# Fitting a helical minibinder to FAM136A

The binding site on FAM136A from *Steinernema carpocapsae* is a long stretch of helical surface where hydrophobic side chains lie among amides and charges. A binder must cover the greasy patches without stranding their polar neighbours. Here a 74-residue minibinder lays its first helix along the site, with its second helix alongside.

Target sequence: MPHDKNVHLSVTRDMEETQQRVKDAVDGLIDDLDKNSLRNMQKEMFICSSKCCEDKTNTRESIEKCVDYCNSGMKKAQNVLENELSMLQNDLSRCAMKCYDDARGQMQSGSSKKDELAITKGLDKCTAECANIHIALLPGIKARFLSNKF

Starting binder: MEEEREPSSPYRRILKILYVILFLIFAVFVVIAAAFRRLRRNSGGGDDDDDEEIKKAFKEAKEMKKKIMKELRQ

Computed backbone of the complex, before any changes:
């Protein structure tokens, strides 16, 4: 167990736990969207594209346009997810940066080892709260995505 | 099977985009931890030098994200 003798690494471990919580939550969202929406969209896209190829009188260019149209739902889904998750990532980064800025300011005011430990714990707590806030936003992102007609 | 310049399927492209964003979310915490560790070693040291490095790292991660997204959209 990683709880043994490396007490001086507790700051790093707390940050790693925060990282893992966010990763697991976003992985869960991706998996939910895949199982509940994206896989079915891929199936429908393949069925649509297969039909594009049935009429032997169509030109190659016409078939390519037909297949491209069949992809339109996936393109819309891509844009929605990219926008939602990029905004989440940007907001989380700003939140974590503010945590660091606060810790840096406290470090410049304090100089004892005792102060340093308290500042470190404050940073870990601040970044964990950033994670909690943004993890709590994931259900809304899921709901907005699933409400789309792609 | 190995298409050098052909775009991946729309489904694979969405998954790649999602995992790039996941990587960038993960990287935020790595950068913060590293910057704070450096700050502790330099306690009493520079004011804005560590901030500049953090901002630079975030900017580089953002530019890498843009480049990857541009390649995937084609």
């Amino acid at each position: 167990m990683p709880h043994d003798k490396n007490v001086h690494l507790s700051v790093t471990r707390d940050m790693e736990e925060t990282q893992q919580r966010v990763k697991d939550a976003v992985d869960g969202l991706i998996d939910d969207l895949d199982k509940n929406s994206l896989r079915n969209m891929q199936k429908e896209m393949f069925i649509c594209s297969s039909k594009c190829c049935e009429d032997k009188t169509n030109t190659r260019e016409s078939i390519e346009k037909c297949v491209d149209y069949c992809n339109s739902g996936m393109k819309k889904a891509q844009n929605v997810l990219e926008n939602e998750l990029s905004m989440l990532q940007n907001d989380l980064s700003r939140c974590a940066m503010k945590c660091y800025d606060d810790a840096r300011g406290q470090m410049q005011s304090g100089s004892s080892k005792k102060d340093e430990l308290a500042i470190t714990k404050g940073l870990d707590k601040c970044t964990a709260e950033c994670a909690n806030i943004h993890i709590a936003l994931l259900p809304g992102i899921k709901a907005r995505f699933l409400s789309n007609k792609f | 099977m190995e298409e050098e310049r052909e775009p991946s399927s729309p489904y694979r492209r969405i998954l790649k985009i999602l995992y790039v964003i996941l990587f960038l979310i993960f990287a935020v915490f790595v950068v913060i931890a590293a910057a704070f560790r450096r700050l502790r070693r330099n306690s009493g040291g520079g004011d804005d030098d560590d901030d500049e490095e953090i901002k630079k790292a975030f900017k580089e991660a953002k530019e890498m994200k843009k480049k990857i997204m541009k390649e995937l959209r084609q």

All structures and outcomes here come from computational prediction, and none has been tested experimentally. Each variant is built on the current lead, initially the starting binder, and its mutations are kept only if it improves on that lead.

## I14T

Ile14, in the binder's first helix, packs against the target's Leu38, Met74 and Gln78. Replacing it with threonine is predicted to be helpful, and this variant becomes the current lead.

Thr14 gives up Leu38 and Met74 but hydrogen-bonds to Gln78, while binder Tyr19 gains a hydrogen bond to target Asp27. A small hydroxyl-bearing side chain may suit the neighbouring amide, though adjustments elsewhere could also contribute.

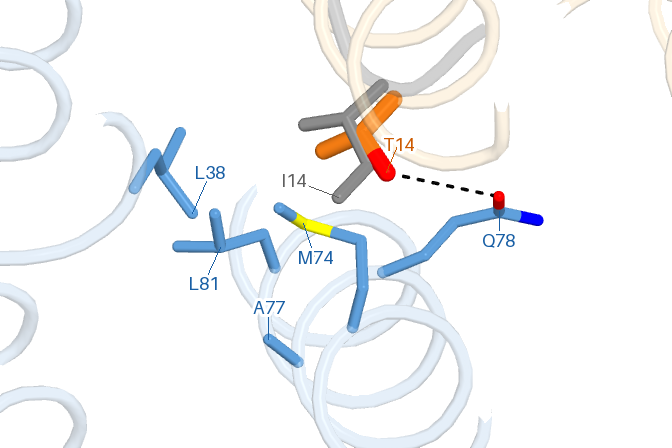
I14T beside target Leu38, Met74 and Gln78, with the old side chain gray, the new one orange and target residues blue. The close-ups each come from a single predicted structure, whose polar contacts are dashed; the description keeps to bonds found in a majority of the models.

## P10Q + K65A

Binder Pro10 rests on target Met45, Asn71 and Met74, whereas Lys65, in the second helix, has no steady partner. The pair is predicted to be harmless but brings no gain, so it is dropped.

Gln10 touches target Met74 and Lys75 and hydrogen-bonds to Gln78, and Ala65 stays unengaged. New polar contacts may simply offset the lost packing.

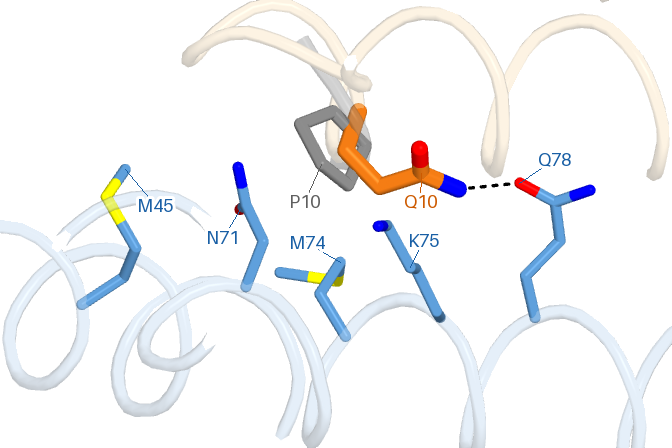
P10Q near target Met45, Asn71, Met74, Lys75 and Gln78.

## I17H + I32W

Both isoleucines belong to the binder's first helix: Ile17 meets target Gln78 and Glu82, and Ile32 meets Ala96, Met97 and Tyr100. This combination is predicted to be very harmful.

The binder cannot be placed reliably, so its new contacts are unknown. Either ring might crowd the interface, but this variant cannot separate their effects.

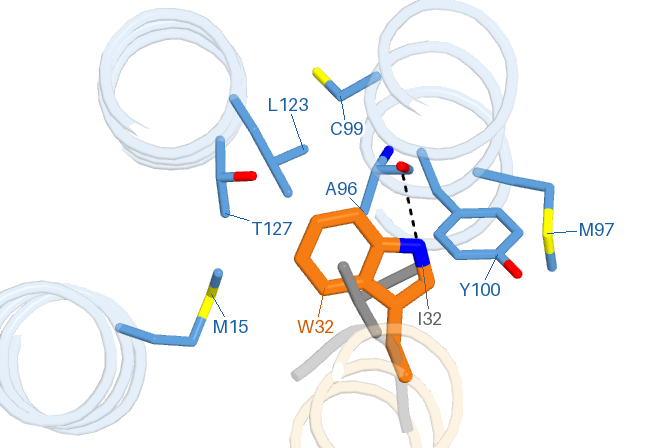
I32W with target Ala96, Met97, Tyr100 and Leu123.

## L18A + F26V

Midway along the first helix, binder Leu18 touches target Ile30 and Leu81, and Phe26 touches Gln19. Shrinking both is predicted to be helpful, and both mutations are carried forward.

Ala18 retains Ile30, while binder Val26 contacts target Gln19 and Lys23. Binder Thr14 regains Leu38 but loses its hydrogen bond. Less bulk may let the helix settle more comfortably, although neither mutation can be credited alone.

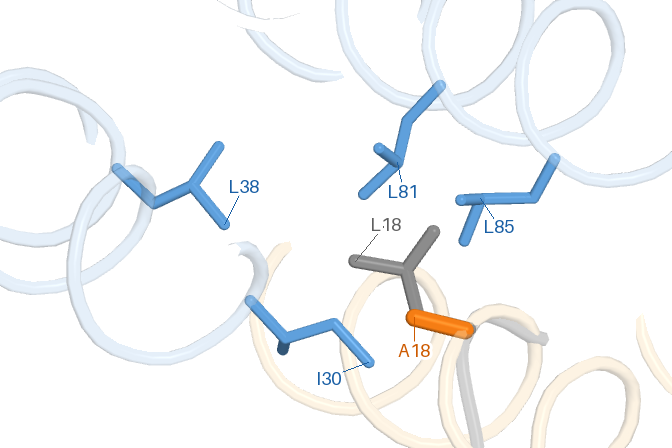
L18A among target Ile30, Leu38, Leu81 and Leu85.

## T14V + F29W

Binder Thr14 now lies against target Leu38 and Gln78, and Phe29 against Thr18, Gln19, Val22 and Leu92. Together, the mutations are predicted to be harmless, leaving the current lead in place.

Val14 adds target Met74, and Trp29 extends to Met15 and Ala131. The indole evidently fits and the threonine hydroxyl seems dispensable, but the wider contact brings no net benefit.

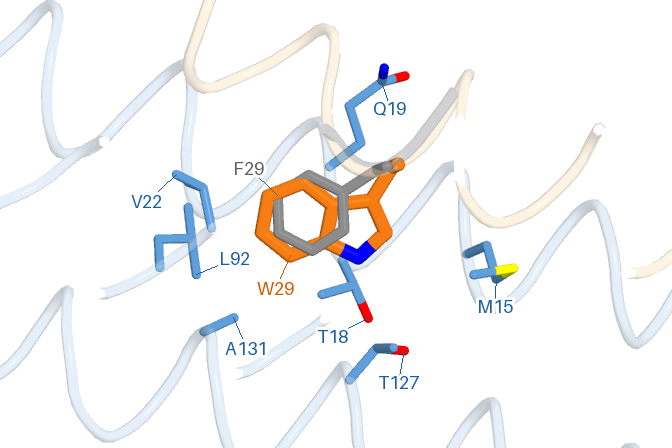
F29W with target Met15, Thr18, Gln19, Val22, Leu92 and Ala131.

## R13I + V28I + L39M

Along the binder's first helix, Arg13 only grazes target Gln78, Val28 touches Ser93, and Leu39 lies on Tyr100, Arg104 and Met107. The set is predicted to be helpful and enters the current lead.

Ile13 packs against Gln78, Ile28 reaches target Leu92, and Met39 keeps leucine's partners. Gln78 also hydrogen-bonds to binder Thr14 and the backbone of Pro10. Closer packing plausibly explains the gain, though the individual contributions are unknown.

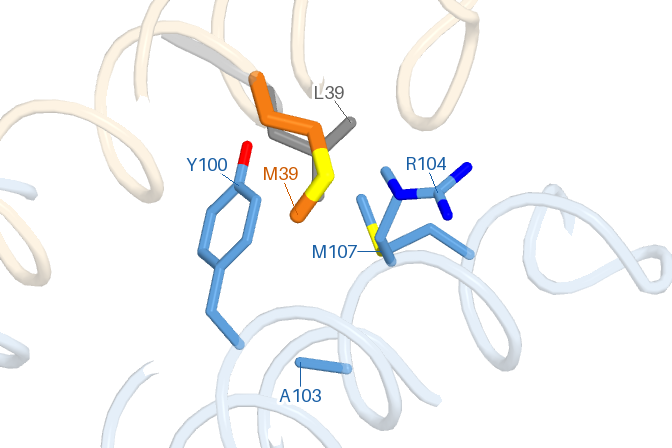
L39M beside target Tyr100, Arg104 and Met107.

## D51F + K62N

In the binder's second helix, Asp51 touches target Arg104 but sits close to the similarly charged Asp101, and Lys62 makes no lasting contact. These mutations are predicted to be helpful, and both are kept.

Phe51 spreads across target Met97, Asp101 and Arg104, and Asn62 hydrogen-bonds to Gln89. Relief of charge repulsion, aromatic packing and the new hydrogen bond could each contribute.

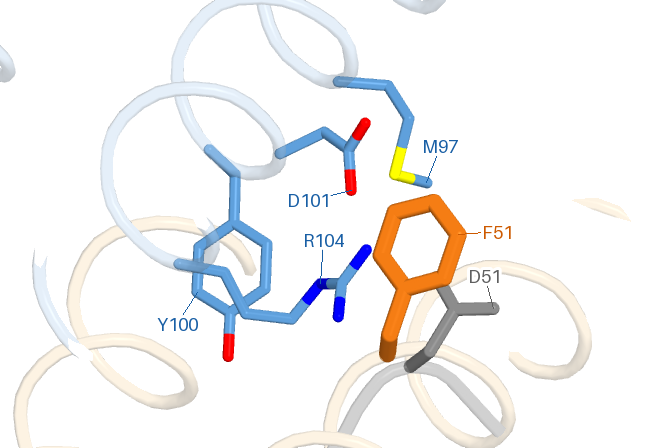
D51F with target Met97, Tyr100, Asp101 and Arg104.

## I32V + A35E

Binder Ile32 contacts target Ala96, Tyr100 and Leu123, and Ala35, a turn later, also touches Tyr100. The prediction is a harmless change with no advantage.

Val32 loses Tyr100, while Glu35 packs against it and forms a hydrogen bond involving the backbone. One position may compensate for the other.

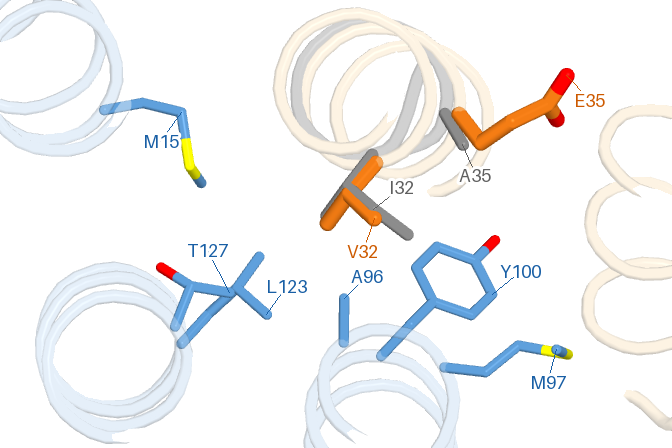
I32V and A35E near target Ala96, Tyr100 and Leu123.

## F36H + I54Y

Binder Phe36 nestles among target Val11, Tyr100, Ala103, Ile119, Thr120 and Leu123. Ile54, from the second helix, covers Met97 and Tyr100. Changing both is predicted to be harmful.

His36 hydrogen-bonds to Thr120 but otherwise keeps only Leu123, and Tyr54 loses Tyr100. A smaller, polar ring probably fills this largely hydrophobic pocket poorly, although Tyr54 may share the blame.

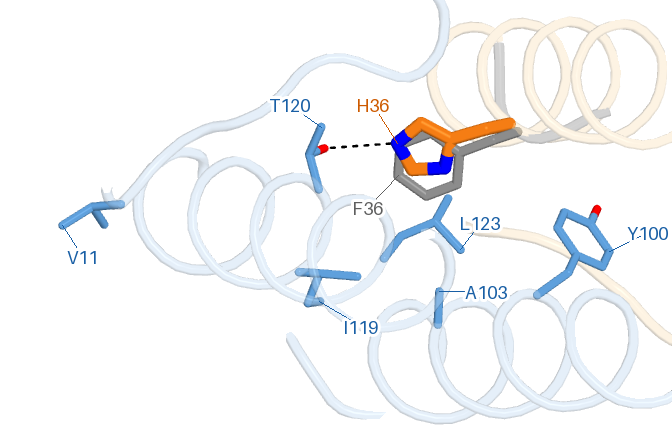
F36H among target Val11, Tyr100, Ala103, Ile119, Thr120 and Leu123.

## L22R + M39F + D47G

Binder Leu22 touches target Lys23, Val26, Asp27 and Ile30. Met39 lies on Tyr100, Arg104 and Met107, and Asp47 brushes Arg104 and Gln108. The mutations are predicted to be harmless overall and are not retained.

Arg22 forms a salt bridge with Asp27 but approaches the positive Lys23, and binder Tyr19 loses its bond to Asp27. Phe39 gives up Tyr100, and Gly47 remains peripheral. The electrostatic gains and costs may cancel.

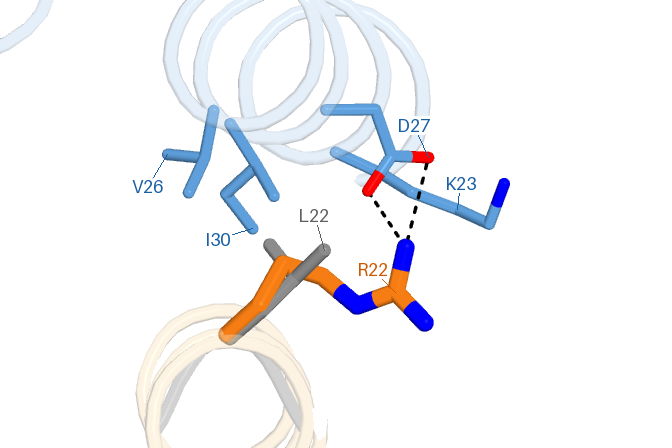
L22R beside target Lys23, Val26, Asp27 and Ile30.

## I17M

Binder Ile17 packs against target Gln78 and Glu82. Methionine here is predicted to be harmful.

Met17 keeps both partners, but binder Pro10 loses its backbone hydrogen bond to Gln78, and Thr14 loses target Met74. Isoleucine's branched shape may seat this end of the helix in a way that a flexible chain does not.

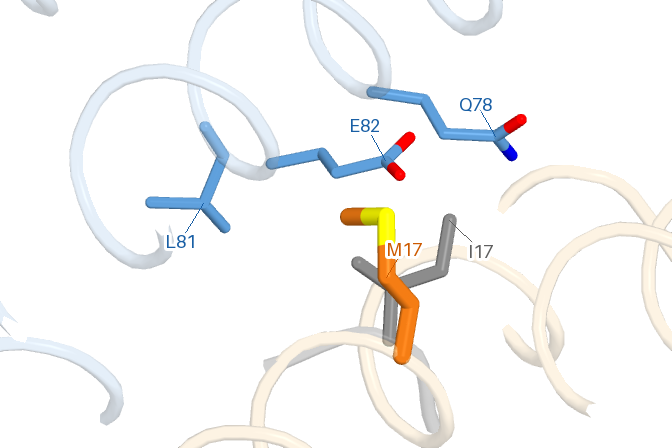
I17M with target Gln78, Leu81 and Glu82.

## T14L + V30Y

Binder Thr14 touches target Leu38 and Met74 and hydrogen-bonds to Gln78, while Val30 only skims Gln19. This variant is predicted to be harmless, and the current lead stands.

Leu14 exchanges Met74 and the hydrogen bond for packing on target Ala77 and Leu81, and Tyr30 hardly engages. Position 14 appears to accept either polar or hydrophobic contacts.

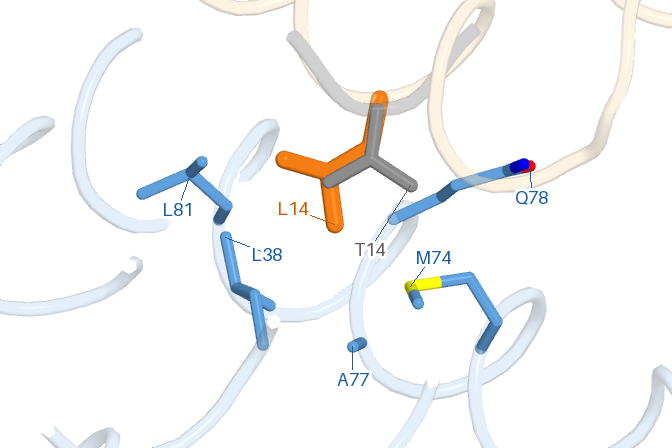
T14L among target Leu38, Met74, Ala77, Gln78 and Leu81.

## I17V + F58I

Binder Ile17 spans target Gln78 and Glu82, and Phe58, in the second helix, rests on Met97. Trimming both is predicted to be harmful.

Val17 no longer reaches Gln78, and binder Thr14 again loses target Met74. Ile58 still touches Met97. The resemblance to I17M suggests that position 17 needs isoleucine's length as well as its branching, but F58I may also cost something.

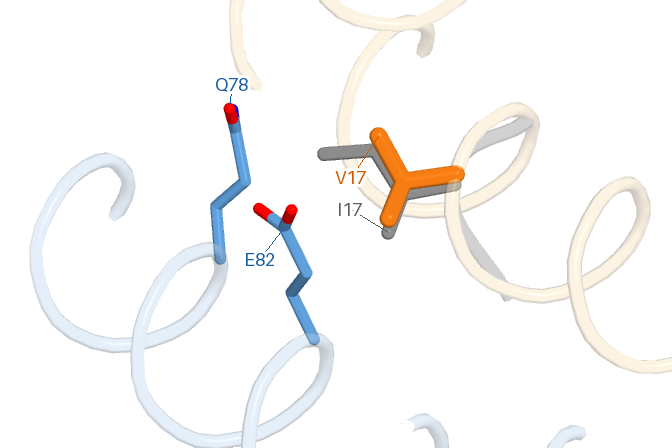
I17V beside target Gln78 and Glu82.

## L24G + A35L + F51R

Binder Leu24 packs on target Gln89, Ala35 on Tyr100, and Phe51 on Met97, Asp101 and Arg104. The predicted effect of these mutations is severely harmful.

Gly24 almost loses Gln89, as binder Asn62 loses its hydrogen bond to that residue. Leu35 keeps Tyr100. Arg51 forms a salt bridge with Asp101 but abandons Met97 and sits near the positive Arg104. Lost packing, repulsion and glycine's tendency to loosen helices are all plausible causes.

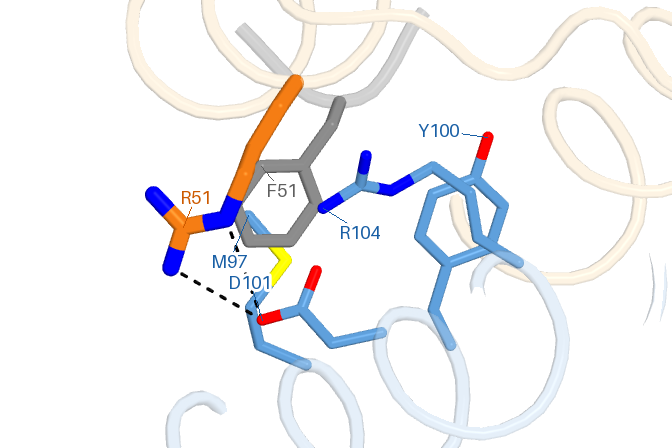
F51R with target Met97, Asp101 and Arg104.

## S43G

Ser43 lies in the loop between the binder's helices, without a steady target contact. Glycine is predicted to be harmless here, though no better.

Gly43 is equally unengaged, which probably explains why the exchange matters so little.

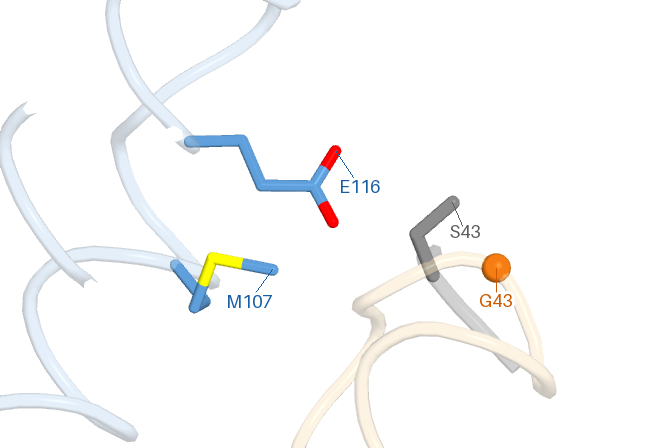
S43G with target Met107 and Glu116.

## I13K + L22R + M39F

Binder Ile13 packs against target Gln78. Leu22 covers Lys23, Val26, Asp27 and Ile30, and Met39 covers Tyr100, Arg104 and Met107. This grouping is predicted to be harmful.

Lys13 scarcely reaches Gln78, while Arg22 and Phe39 make the same contacts as before. Since those two were tolerated alongside D47G, suspicion falls on Lys13, although the comparison does not fully isolate it.

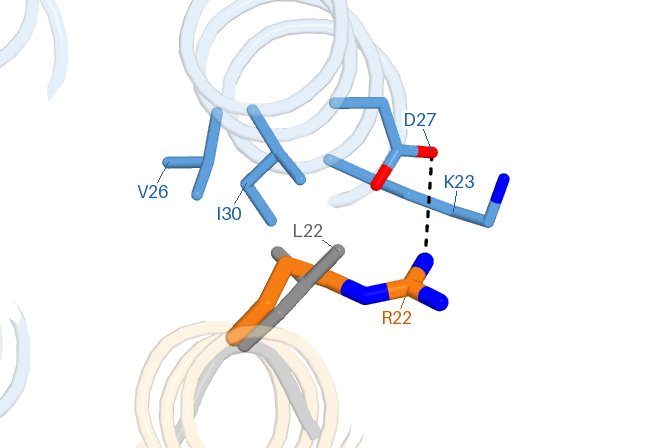
L22R near target Lys23, Val26, Asp27 and Ile30.

## R40V + I54L

Binder Arg40, near the end of the first helix, loosely borders target Val7, His8, Met107, Glu116 and Thr120. Ile54 touches Met97 and Tyr100. These replacements are predicted to be harmless, without improving on the current lead.

Val40 packs on Met107, and Leu54 preserves isoleucine's partners. The arginine's charge apparently contributes little at this stage.

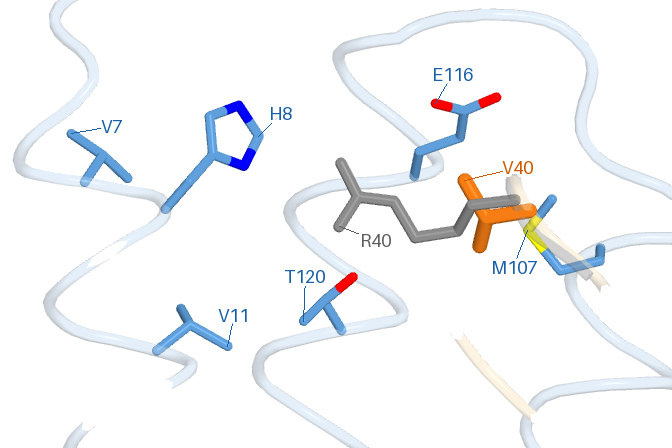
R40V with target Val7, His8, Met107, Glu116 and Thr120.

## I32W

Binder Ile32 sits against target Ala96, Tyr100 and Leu123. On its own, tryptophan is predicted to be harmful.

Trp32 reaches target Met15, Cys99 and Thr127 but leaves Tyr100, and binder Phe36 loses Ala103 and Ile119. The indole probably displaces its neighbour from a well-fitting pocket. The larger loss with I17H + I32W hints that histidine added damage, though that variant had a different parent.

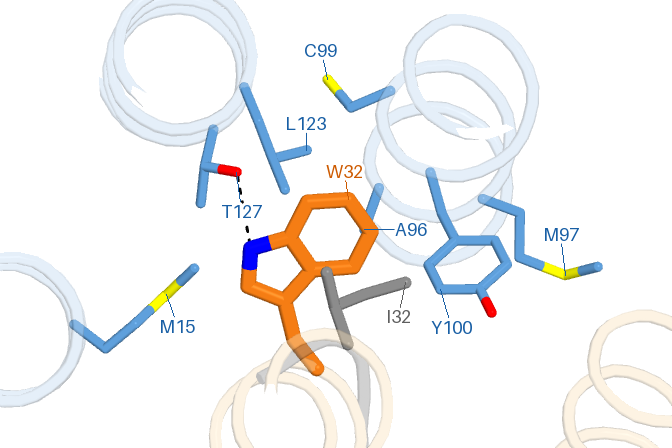
I32W among target Met15, Ala96, Cys99, Tyr100, Leu123 and Thr127.

## I25M + R37K + I54L

Binder Ile25 touches target Gln89, Arg37 grazes Thr12, and Ile54 lies on Met97 and Tyr100. A harmless but unproductive change is predicted.

Met25 adds target Leu85, Leu88 and Leu92, Lys37 meets His8, and Leu54 keeps the same partners. Binder Ile28 loses Leu92, so the packing may be more redistributed than improved.

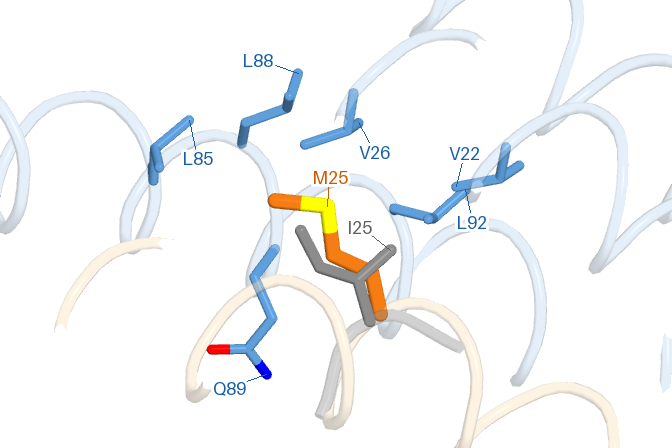
I25M beside target Leu85, Leu88, Gln89 and Leu92.

## The resulting design

The best design is the lead reached with D51F + K62N, which also carries R13I, I14T, L18A, F26V, V28I and L39M. It is predicted to be far better than the starting binder, with a confidently modelled interface.

Final binder: MEEEREPSSPYRITLKIAYVILFLIVAIFVVIAAAFRRMRRNSGGGDDDDFEEIKKAFKEANEMKKKIMKELRQ

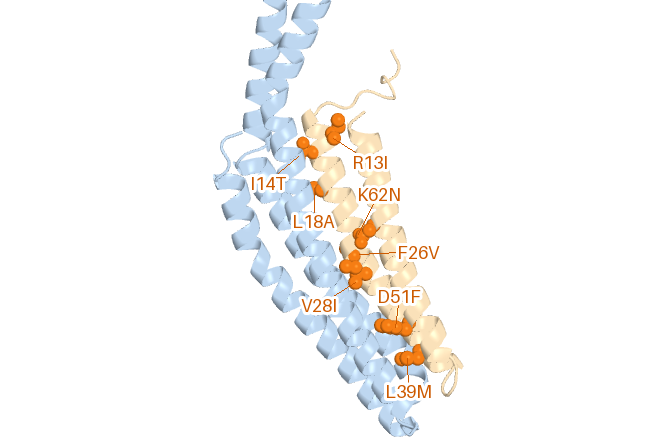
The final complex, with the target pale blue, the binder pale orange and the side chains that differ from the start as orange spheres.

## What this target wants

The predictions favor a largely hydrophobic first helix with carefully sized side chains. Binder Phe29 covers the patch around target Val22 and Leu92, and Phe36 fills the pocket by Ile119 and Leu123. Between them, position 32 suits isoleucine or valine. Isoleucine is preferred at 17, while 14 accepts threonine, valine or leucine. Small residues at 18 and 26 are favored as a pair, as is the group Ile13, Ile28 and Met39.

Polar contacts flank this packing: binder Tyr11 and Tyr19 hydrogen-bond to target Asp34 and Asp27, and Asn62 to Gln89. In the second helix, the predictions favor hydrophobic residues at 51, 54 and 58 over target Met97.

They disfavor tryptophan at 32 and methionine at 17. Evidence from combined mutations also cautions against lysine at 13, glycine at 24, histidine at 36, and either charge at 51, where target Asp101 and Arg104 lie side by side. Extra contacts are of doubtful value when they displace a neighbour that already fits.